# Nanobody mutations against a DUF1642 domain-containing protein

The target, a DUF1642 domain-containing protein: MKNIEYEIAELELKKFFSLVDNDQMYYMPRCVVDKVWHEKLENEEEYKEFCRKYSEAYIQHKENKGEGILPWVPKYENKFGKLSPAWFTNEEGNVNTEIYDKYIKEGDIRVEWDCAPISTTD

The starting nanobody, numbered sequentially rather than by an antibody scheme: QVQLVESGGGLVQAGGSLRLSCAASGITLDDAIMGWYRQAPGKERELVAGIFFGIRWTYYADSVKGRFTISRDNAKNTVYLQMNSLKPEDTAVYYCAALTLLEGSPQYWGQGTQVTVSS

Predicted structure:
């Protein structure tokens, strides 16, 4: 049974997939949202259905390591408002409250990422 | 021992209001993510509202935004769901849930309280 944290992270993944386009890089930070993405990738039929339902195209998962500012956050904020704590919650379920509070107060979202989506539409 | 006890359900006419309460024991609300779920007959359970780190962050399902408000009272160790402008579609068993931030902790559930909205 999925817990509250997983369900919130899954909802955030849906929002993220709805934004993915060819206009910029959609780096995925290390967090519980990325954990849910990896878990959905384990079941091909479920993942195809998820992409069909929540994105314009099939989203490939690609390794892309880096750190810095997430360029897609302004696009997210314009549509949905501030990022939820799920984006600042590690895979063990612990929230980095210091970084989250800084984001809320100052807008600073310096993070590390291991992955990025690649759309298969031409 | 963690226990969650819901109250406040009942029968209400469409357009009416109800306030659900979830009294928690064995946990401190500041140490948990608290949520309200509902399950209508023949439907999957859905997360309706959540509250994280006190009232600093709240979540609402799209179907209830603007009508439902989650809140807490730390002195009473109680979480509330204020439900306004109720619709027949809101008819369900409502469950309180708690997830502590301890690694490996289970999610805890209340027994549920029935909300029935008549047209």
């Amino acid at each position: 049974m999925k817990n509250i944290e997983y369900e919130i992270a899954e909802l955030e993944l849906k929002k993220f997939f709805s934004l993915v386009d060819n206009d910029q890089m959609y780096y995925m930070p290390r967090c519980v949202v990325d954990k849910v993405w990896h878990e959905k990738l384990e079941n091909e039929e479920e993942y195809k259905e998820f992409c069909r339902k929540y994105s314009e195209a099939y989203i490939q998962h690609k390794e892309n390591k880096g750190e810095g500012i997430l360029p897609w956050v302004p696009k997210y904020e314009n549509k949905f408002g501030k990022l939820s704590p799920a984006w600042f919650t590690n895979e063990e379920g612990n929230v980095n409250t210091e970084i989250y509070d800084k984001y809320i107060k100052e807008g600073d979202i310096r993070v590390e990422w291991d992955c990025a989506p690649i759309s298969t539409t031409d | 021992q963690v226990q969650l006890v819901e109250s406040g359900g009942g029968l209400v006419q469409a357009g009416g209001s109800l306030r659900l309460s979830c009294a928690a024991s064995g946990i401190t609300l500041d140490d948990a993510i608290m949520g309200w779920y509902r399950q209508a007959p023949g439907k999957e359970r859905e997360l309706v509202a959540g509250i994280f780190f006190g009232i600093r962050w709240t979540y609402y399902a799209d179907s209830v935004k603007g009508r439902f408000t989650i809140s807490r009272d730390n002195a009473k160790n109680t979480v509330y769901l204020q439900m306004n402008s109720l619709k027949p579609e809101d008819t369900a068993v409502y469950y309180c849930a708690a997830l502590t931030l301890l690694e490996g902790s289970p999610q805890y559930w209340g027994q549920g309280t029935q909300v029935t909205v008549s047209s």

All structures and binding outcomes here are computed predictions, not experimental measurements.

## Design 1: M34F and L99D

With M34F in CDR1 and L99D in CDR3, predicted affinity is far lower than for the starting nanobody, which remains the reference. M34 only grazes target I4, while L99 packs against target N3 and E5. The variant has no reliable pose. Aspartate may be repelled by target E5, or phenylalanine may be too bulky, but the two effects cannot be separated.

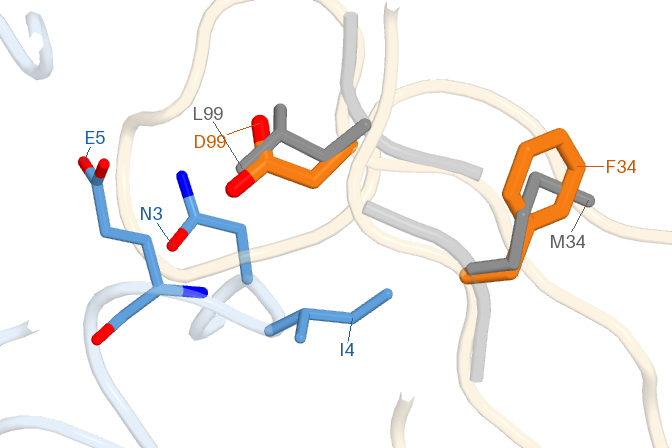
L99D and M34F overlaid on the reference pose near target N3, I4 and E5, with old side chains gray, new ones orange and target residues blue. These views use one predicted model apiece and draw its polar contacts as dashes; only those that persist from model to model count as bonds in the text.

## Design 2: I33L and R56K

I33L in CDR1 and R56K in CDR2 leave predicted affinity about the same. Leucine keeps the isoleucine's contact with target I4 and also reaches E5 and I8, while neither residue at binder position 56 holds a steady contact. The extra packing brings no evident benefit, and the reference stays.

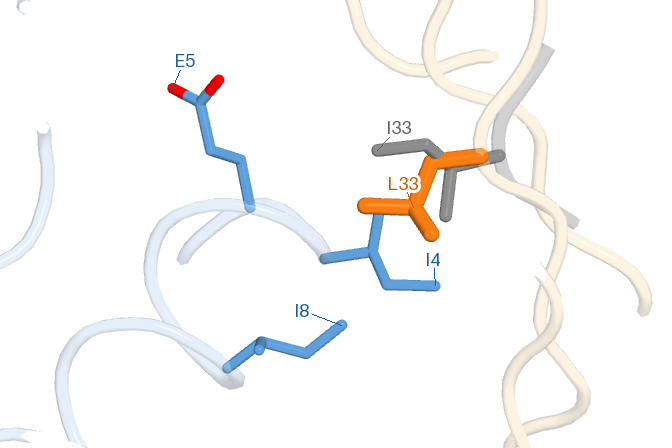
I33L beside target I4, E5 and I8.

## Design 3: R56Y and Y59S

The CDR2 pair R56Y and Y59S gives a poorer predicted binder. R56 has no lasting contact to lose, but Y59 lies against target L11, a hydrophobic side chain that serine is probably too short to cover. This explanation is tentative, since both residues change and the variant's pose is uncertain.

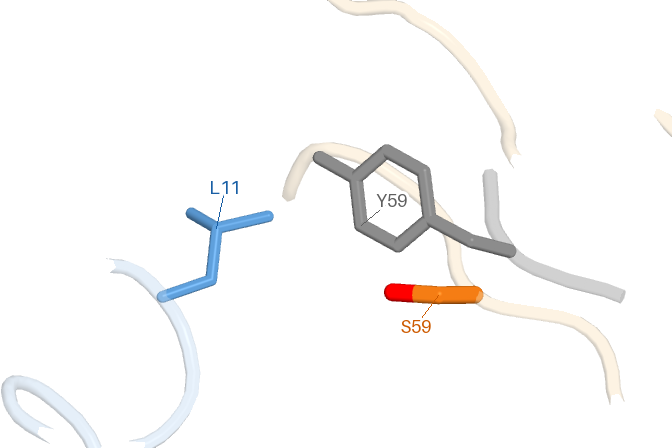
Y59S beside target L11.

## Design 4: F52W and I55L

F52W and I55L, both in CDR2, make a better predicted binder. Tryptophan retains the phenylalanine's packing on target P85 and V95 and adds I8. Leucine settles against target P85, V95, T97 and Y100, where isoleucine had no steady partner.

Elsewhere, binder I33 gains target E5, Y37 loses its hydrogen bond to the target I4 backbone, and L47 leaves target E7. Broader hydrophobic coverage around target P85 plausibly outweighs these losses, though neither mutation can be credited alone. Both enter the new reference.

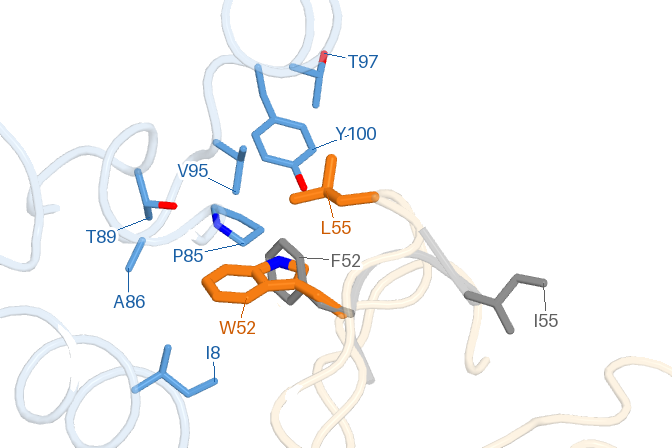
F52W and I55L, with the old binder laid onto the new pose, among target I8, P85, V95, T97 and Y100.

## Design 5: W52T and L99H

Predicted affinity is much lower with W52T and L99H, and the model cannot place the variant with confidence. In the reference, W52 spans target I8, P85 and V95, and L99 rests on target N3, I4 and E5. Both replacements are more polar and threonine is much smaller, so either could undermine the packing.

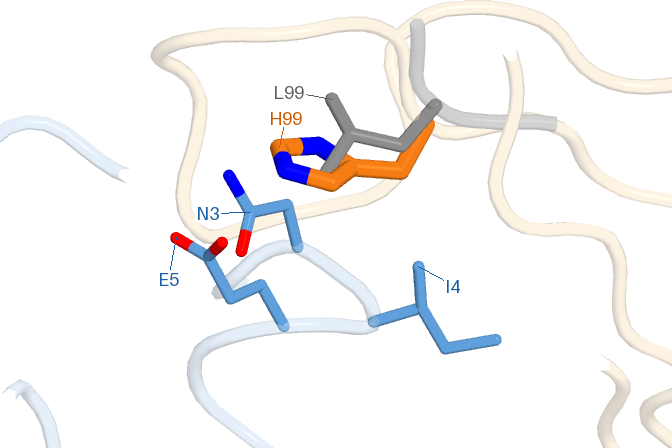
L99H overlaid on the reference pose near target N3, I4 and E5.

## Design 6: L101Y

L101Y in CDR3 makes no clear difference to predicted affinity. Leucine only brushes target E5, G93 and N94, whereas tyrosine packs on V95. The site apparently has room for a ring without rewarding it, and the reference keeps L101.

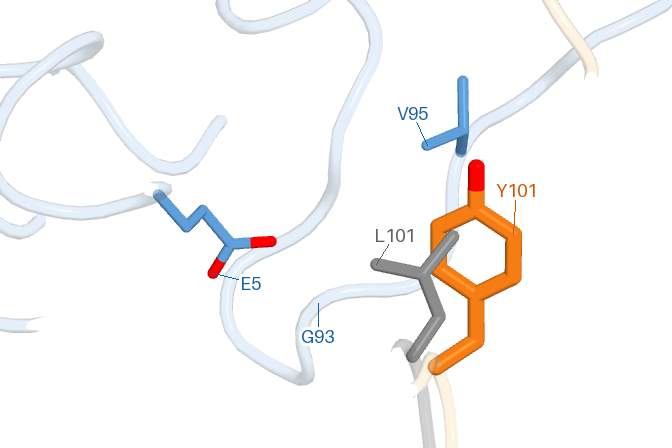
L101Y near target E5, G93 and V95.

## Design 7: I33T

I33T is a poorer predicted binder than the reference. Threonine still touches target I4 but no longer E5, while binder W52 picks up target A86. Threonine is branched like isoleucine, but its hydroxyl may be a poor match for the nonpolar side chain of target I4.

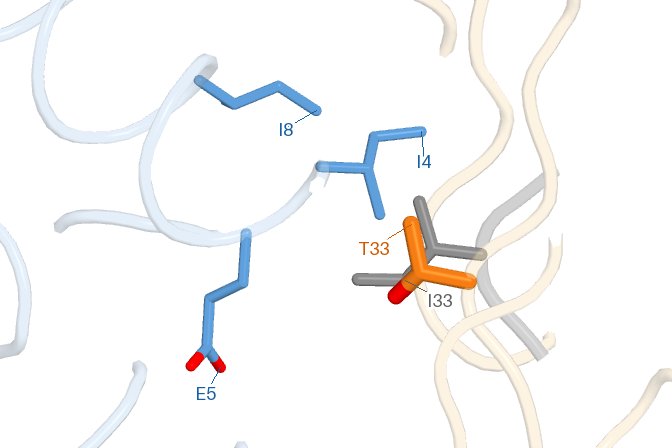
I33T beside target I4, E5 and I8.

## Design 8: I33V and L101S

Together, I33V and L101S leave predicted affinity essentially unchanged, and neither is kept. Serine at 101 only skims target N94, replacing contacts that were already faint. Valine at 33 keeps target I4 and gives up E5, just as threonine does. Since the two are similar in shape, polarity looks a likelier reason for threonine's result than the lost contact, although L101S clouds the comparison.

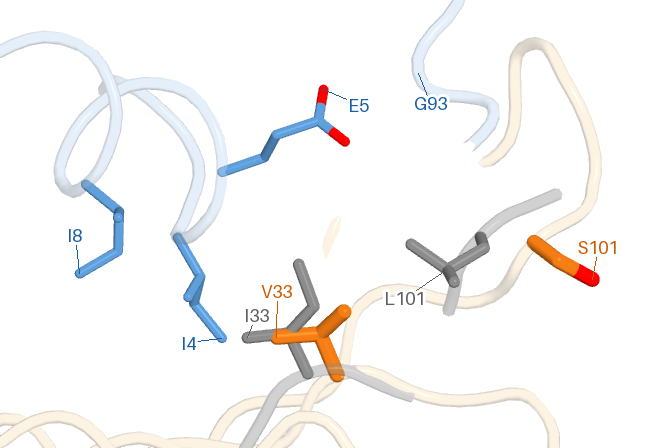
I33V and L101S near target I4, E5, I8 and G93.

## Design 9: G35T

G35T in CDR1 makes a far poorer predicted binder, with no dependable pose. G35 makes only glancing contact with target I4. Glycine may matter here for the room it leaves, since an added side chain could crowd that target residue or disturb the nanobody's own packing.

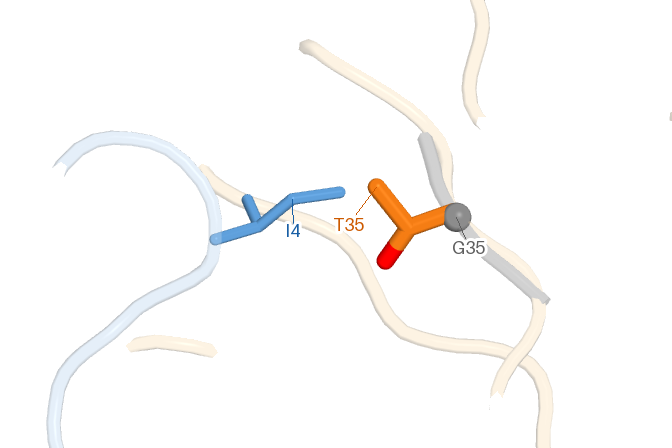
G35T overlaid on the reference pose near target I4.

## Design 10: W57M

With W57M in CDR2, predicted affinity is lower. Tryptophan bridges target I8, S84 and P85, whereas methionine keeps only P85 and reaches Y100 instead. Binder W52 also loses target V95. Binder Y37 regains its hydrogen bond to the target I4 backbone and L47 returns to target E7, but these seem not to make up for the broad, flat ring.

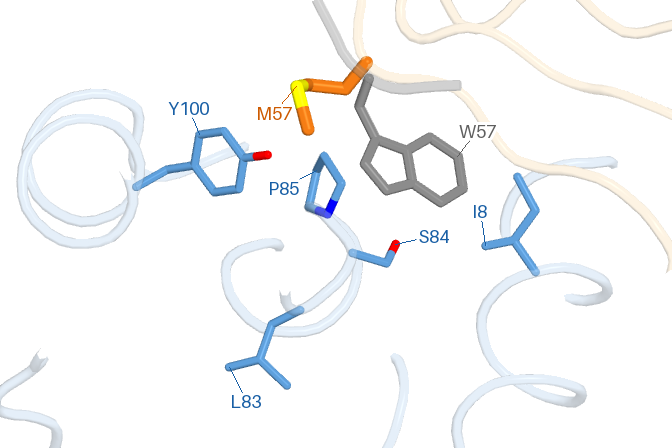
W57M among target I8, S84, P85 and Y100.

## Design 11: G35S and L55M

The design carrying G35S and L55M is a much poorer predicted binder, and its pose is unresolved. Methionine is still hydrophobic but may fit target P85, V95, T97 and Y100 less well than leucine does. Serine, like threonine before it, adds a side chain close to target I4. That parallel casts suspicion on G35S without isolating it.

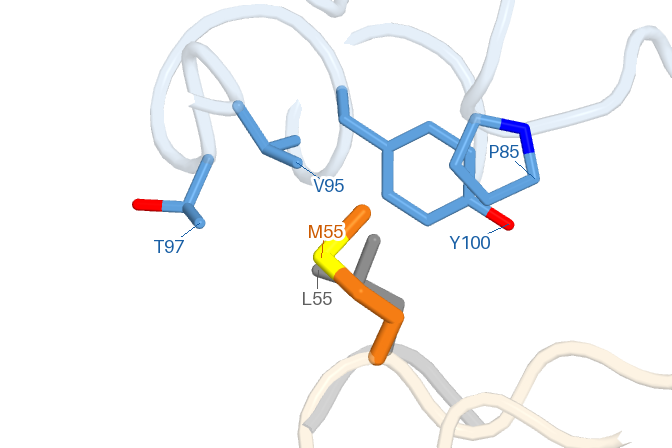
L55M overlaid on the reference pose near target P85, V95, T97 and Y100.

## Design 12: I33E

I33E lowers predicted affinity. Glutamate stays against target I4 but loses E5. Binder Y37 also loses a hydrogen bond to target E7, while Y59 gains packing on target I8. A carboxylate probably suits neither the nonpolar I4 nor the acidic E5 on this target helix.

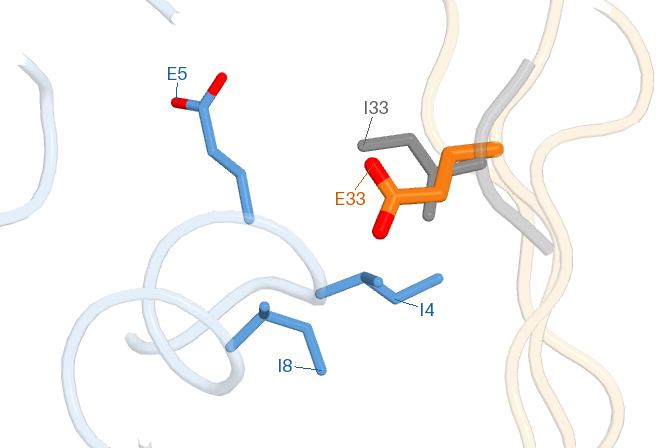
I33E beside target I4, E5 and I8.

## Design 13: I33F

Predicted affinity is far lower for I33F. No trustworthy pose shows what replaces the isoleucine's packing on target I4 and E5. Since leucine and valine appear tolerated, the likely problem is a rigid ring too large for the space. Being hydrophobic seems not to be enough here.

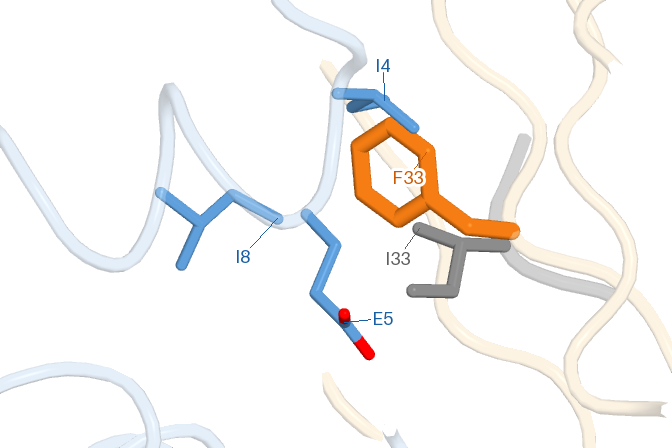
I33F overlaid on the reference pose near target I4, E5 and I8.

## Design 14: F53G

F53G in CDR2 gives a better predicted binder and becomes the reference. Neither phenylalanine nor glycine contacts the target steadily, so direct contacts do not explain the result. The neighboring binder residue W52 does gain packing on target A86, and glycine may let the loop settle more comfortably. That contact also appears with I33T, however, so it is unlikely to be the whole reason.

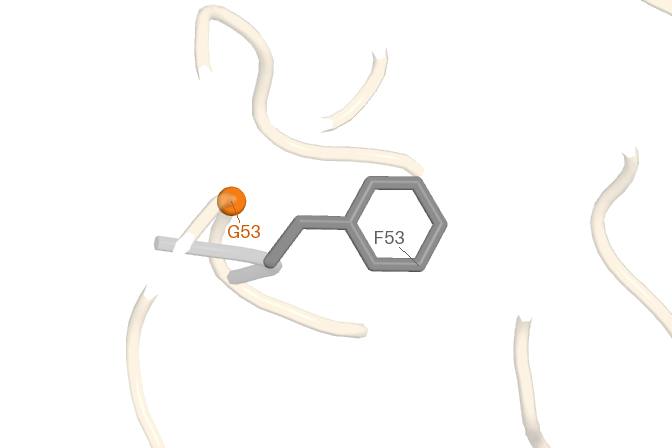
F53G, with no target residue close enough to be drawn.

## Design 15: Y59I and E103R

Combining Y59I with E103R in CDR3 yields a poorer predicted binder. Arginine keeps the glutamate's packing on target E92 and adds a salt bridge to it. Isoleucine at 59 packs on target I8 in place of L11. Losing the tyrosine's contact may cost more than an exposed salt bridge returns. That would agree with the design containing Y59S, though position 59 changes alone in neither.

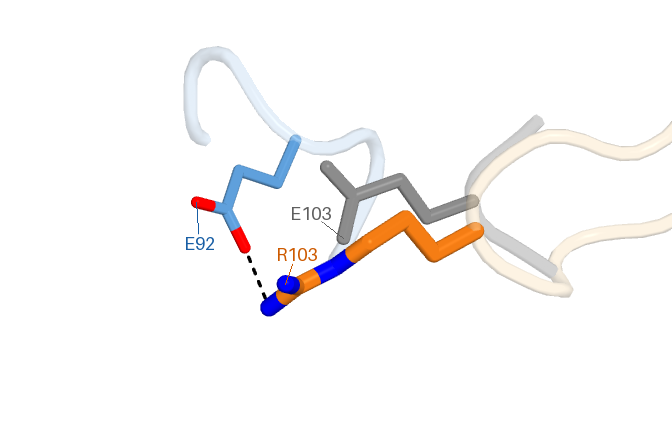
E103R beside target E92.

## Design 16: L102G

Predicted affinity is higher with L102G in CDR3. Leucine has no stable partner on the target, whereas glycine forms a backbone-to-backbone hydrogen bond with target G93. Binder L101 now packs on target V95, which W52 releases, and L47 gains target I8. Removing the side chain probably lets the two loops approach closely enough to pair their backbones. G102 joins the reference.

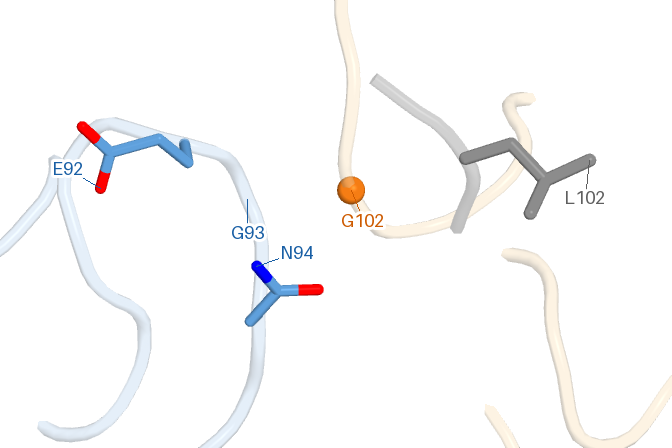
L102G beside target E92, G93 and N94.

## Design 17: W57N

W57N is a far poorer predicted binder. Asparagine holds on to target P85 but loses I8 and S84. Binder W52 also loses target E5 and T89, and L99 loses target I4. Gains by binder Y37 on target I4, including a hydrogen bond to its backbone, and by L47 on target E7 do not compensate. A small polar amide presumably covers this surface even less well than methionine.

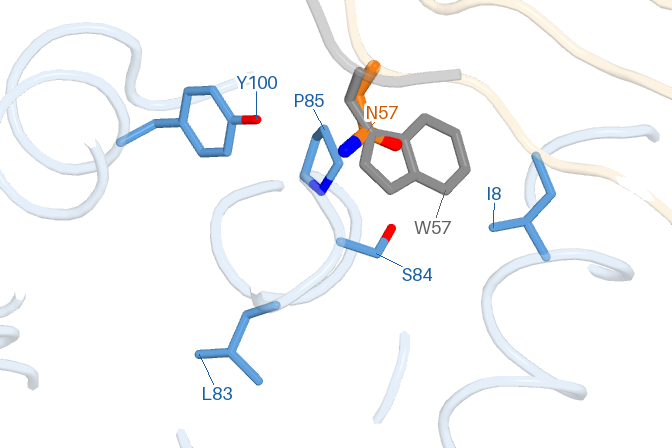
W57N among target I8, S84, P85 and Y100.

## Design 18: L101I and G102A

With L101I and G102A, predicted affinity is lower. Isoleucine packs on target N94 instead of V95, and alanine loses the backbone hydrogen bond to target G93, only just reaching E92. Binder W52 recovers target V95 but loses E5, and L47 loses target I8. Even a methyl group at 102 may obstruct the backbone pairing, although L101I could also contribute.

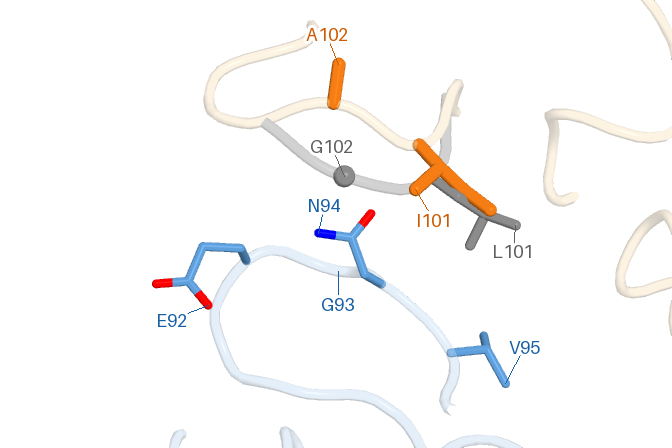
L101I and G102A near target E92, G93, N94 and V95.

## The final design and what the target favors

The best design overall is design 16, which carries F52W, F53G, I55L and L102G. It is a far better predicted binder than the starting nanobody, and its interface is modelled with confidence.

Final sequence: QVQLVESGGGLVQAGGSLRLSCAASGITLDDAIMGWYRQAPGKERELVAGIWGGLRWTYYADSVKGRFTISRDNAKNTVYLQMNSLKPEDTAVYYCAALTLGEGSPQYWGQGTQVTVSS

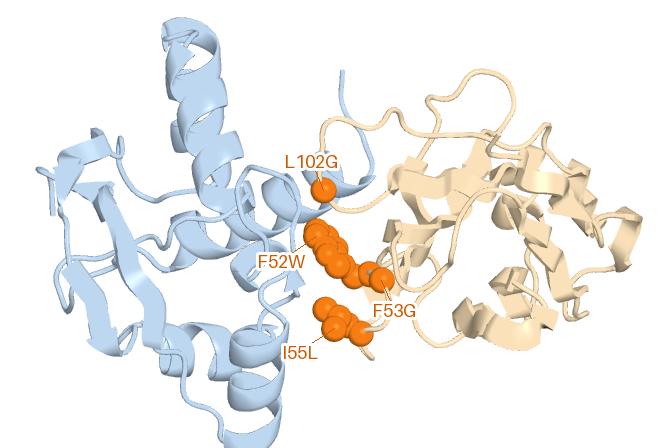
The whole final complex, with the target pale blue, the binder pale orange and side chains that differ from the start as orange spheres.

The predictions favor broad nonpolar side chains in CDR2 over target I8 and P85. Binder W52 packs on both, as well as on target E5, A86 and T89, and hydrogen-bonds to T89. Binder W57 spans target I8, S84 and P85, and both smaller replacements lower predicted affinity. Binder L55 covers target P85 and Y100, and Y59 covers target L11, though the evidence for positions 52, 55 and 59 comes from paired mutations.

Around target I4, the predictions favor a close aliphatic fit: isoleucine at binder position 33, with leucine or valine apparently tolerated, glycine at 35 and probably leucine at 99. Binder L47 packs on target I4 and I8, Y37 hydrogen-bonds to target E7, and Q107 to the target I4 backbone, but these positions are not varied.

At the target's E92–G93 loop, backbone pairing appears to be preferred. Binder G102 bonds to target G93 and binder E103 to target E92, with L101 resting on target V95. Glycine is also favored at binder position 53, away from direct contact.

The predictions argue against polar, acidic or aromatic residues at binder position 33, added side chains at 35 or 102, and a smaller residue at 57. An extra contact or salt bridge does not by itself ensure higher predicted affinity.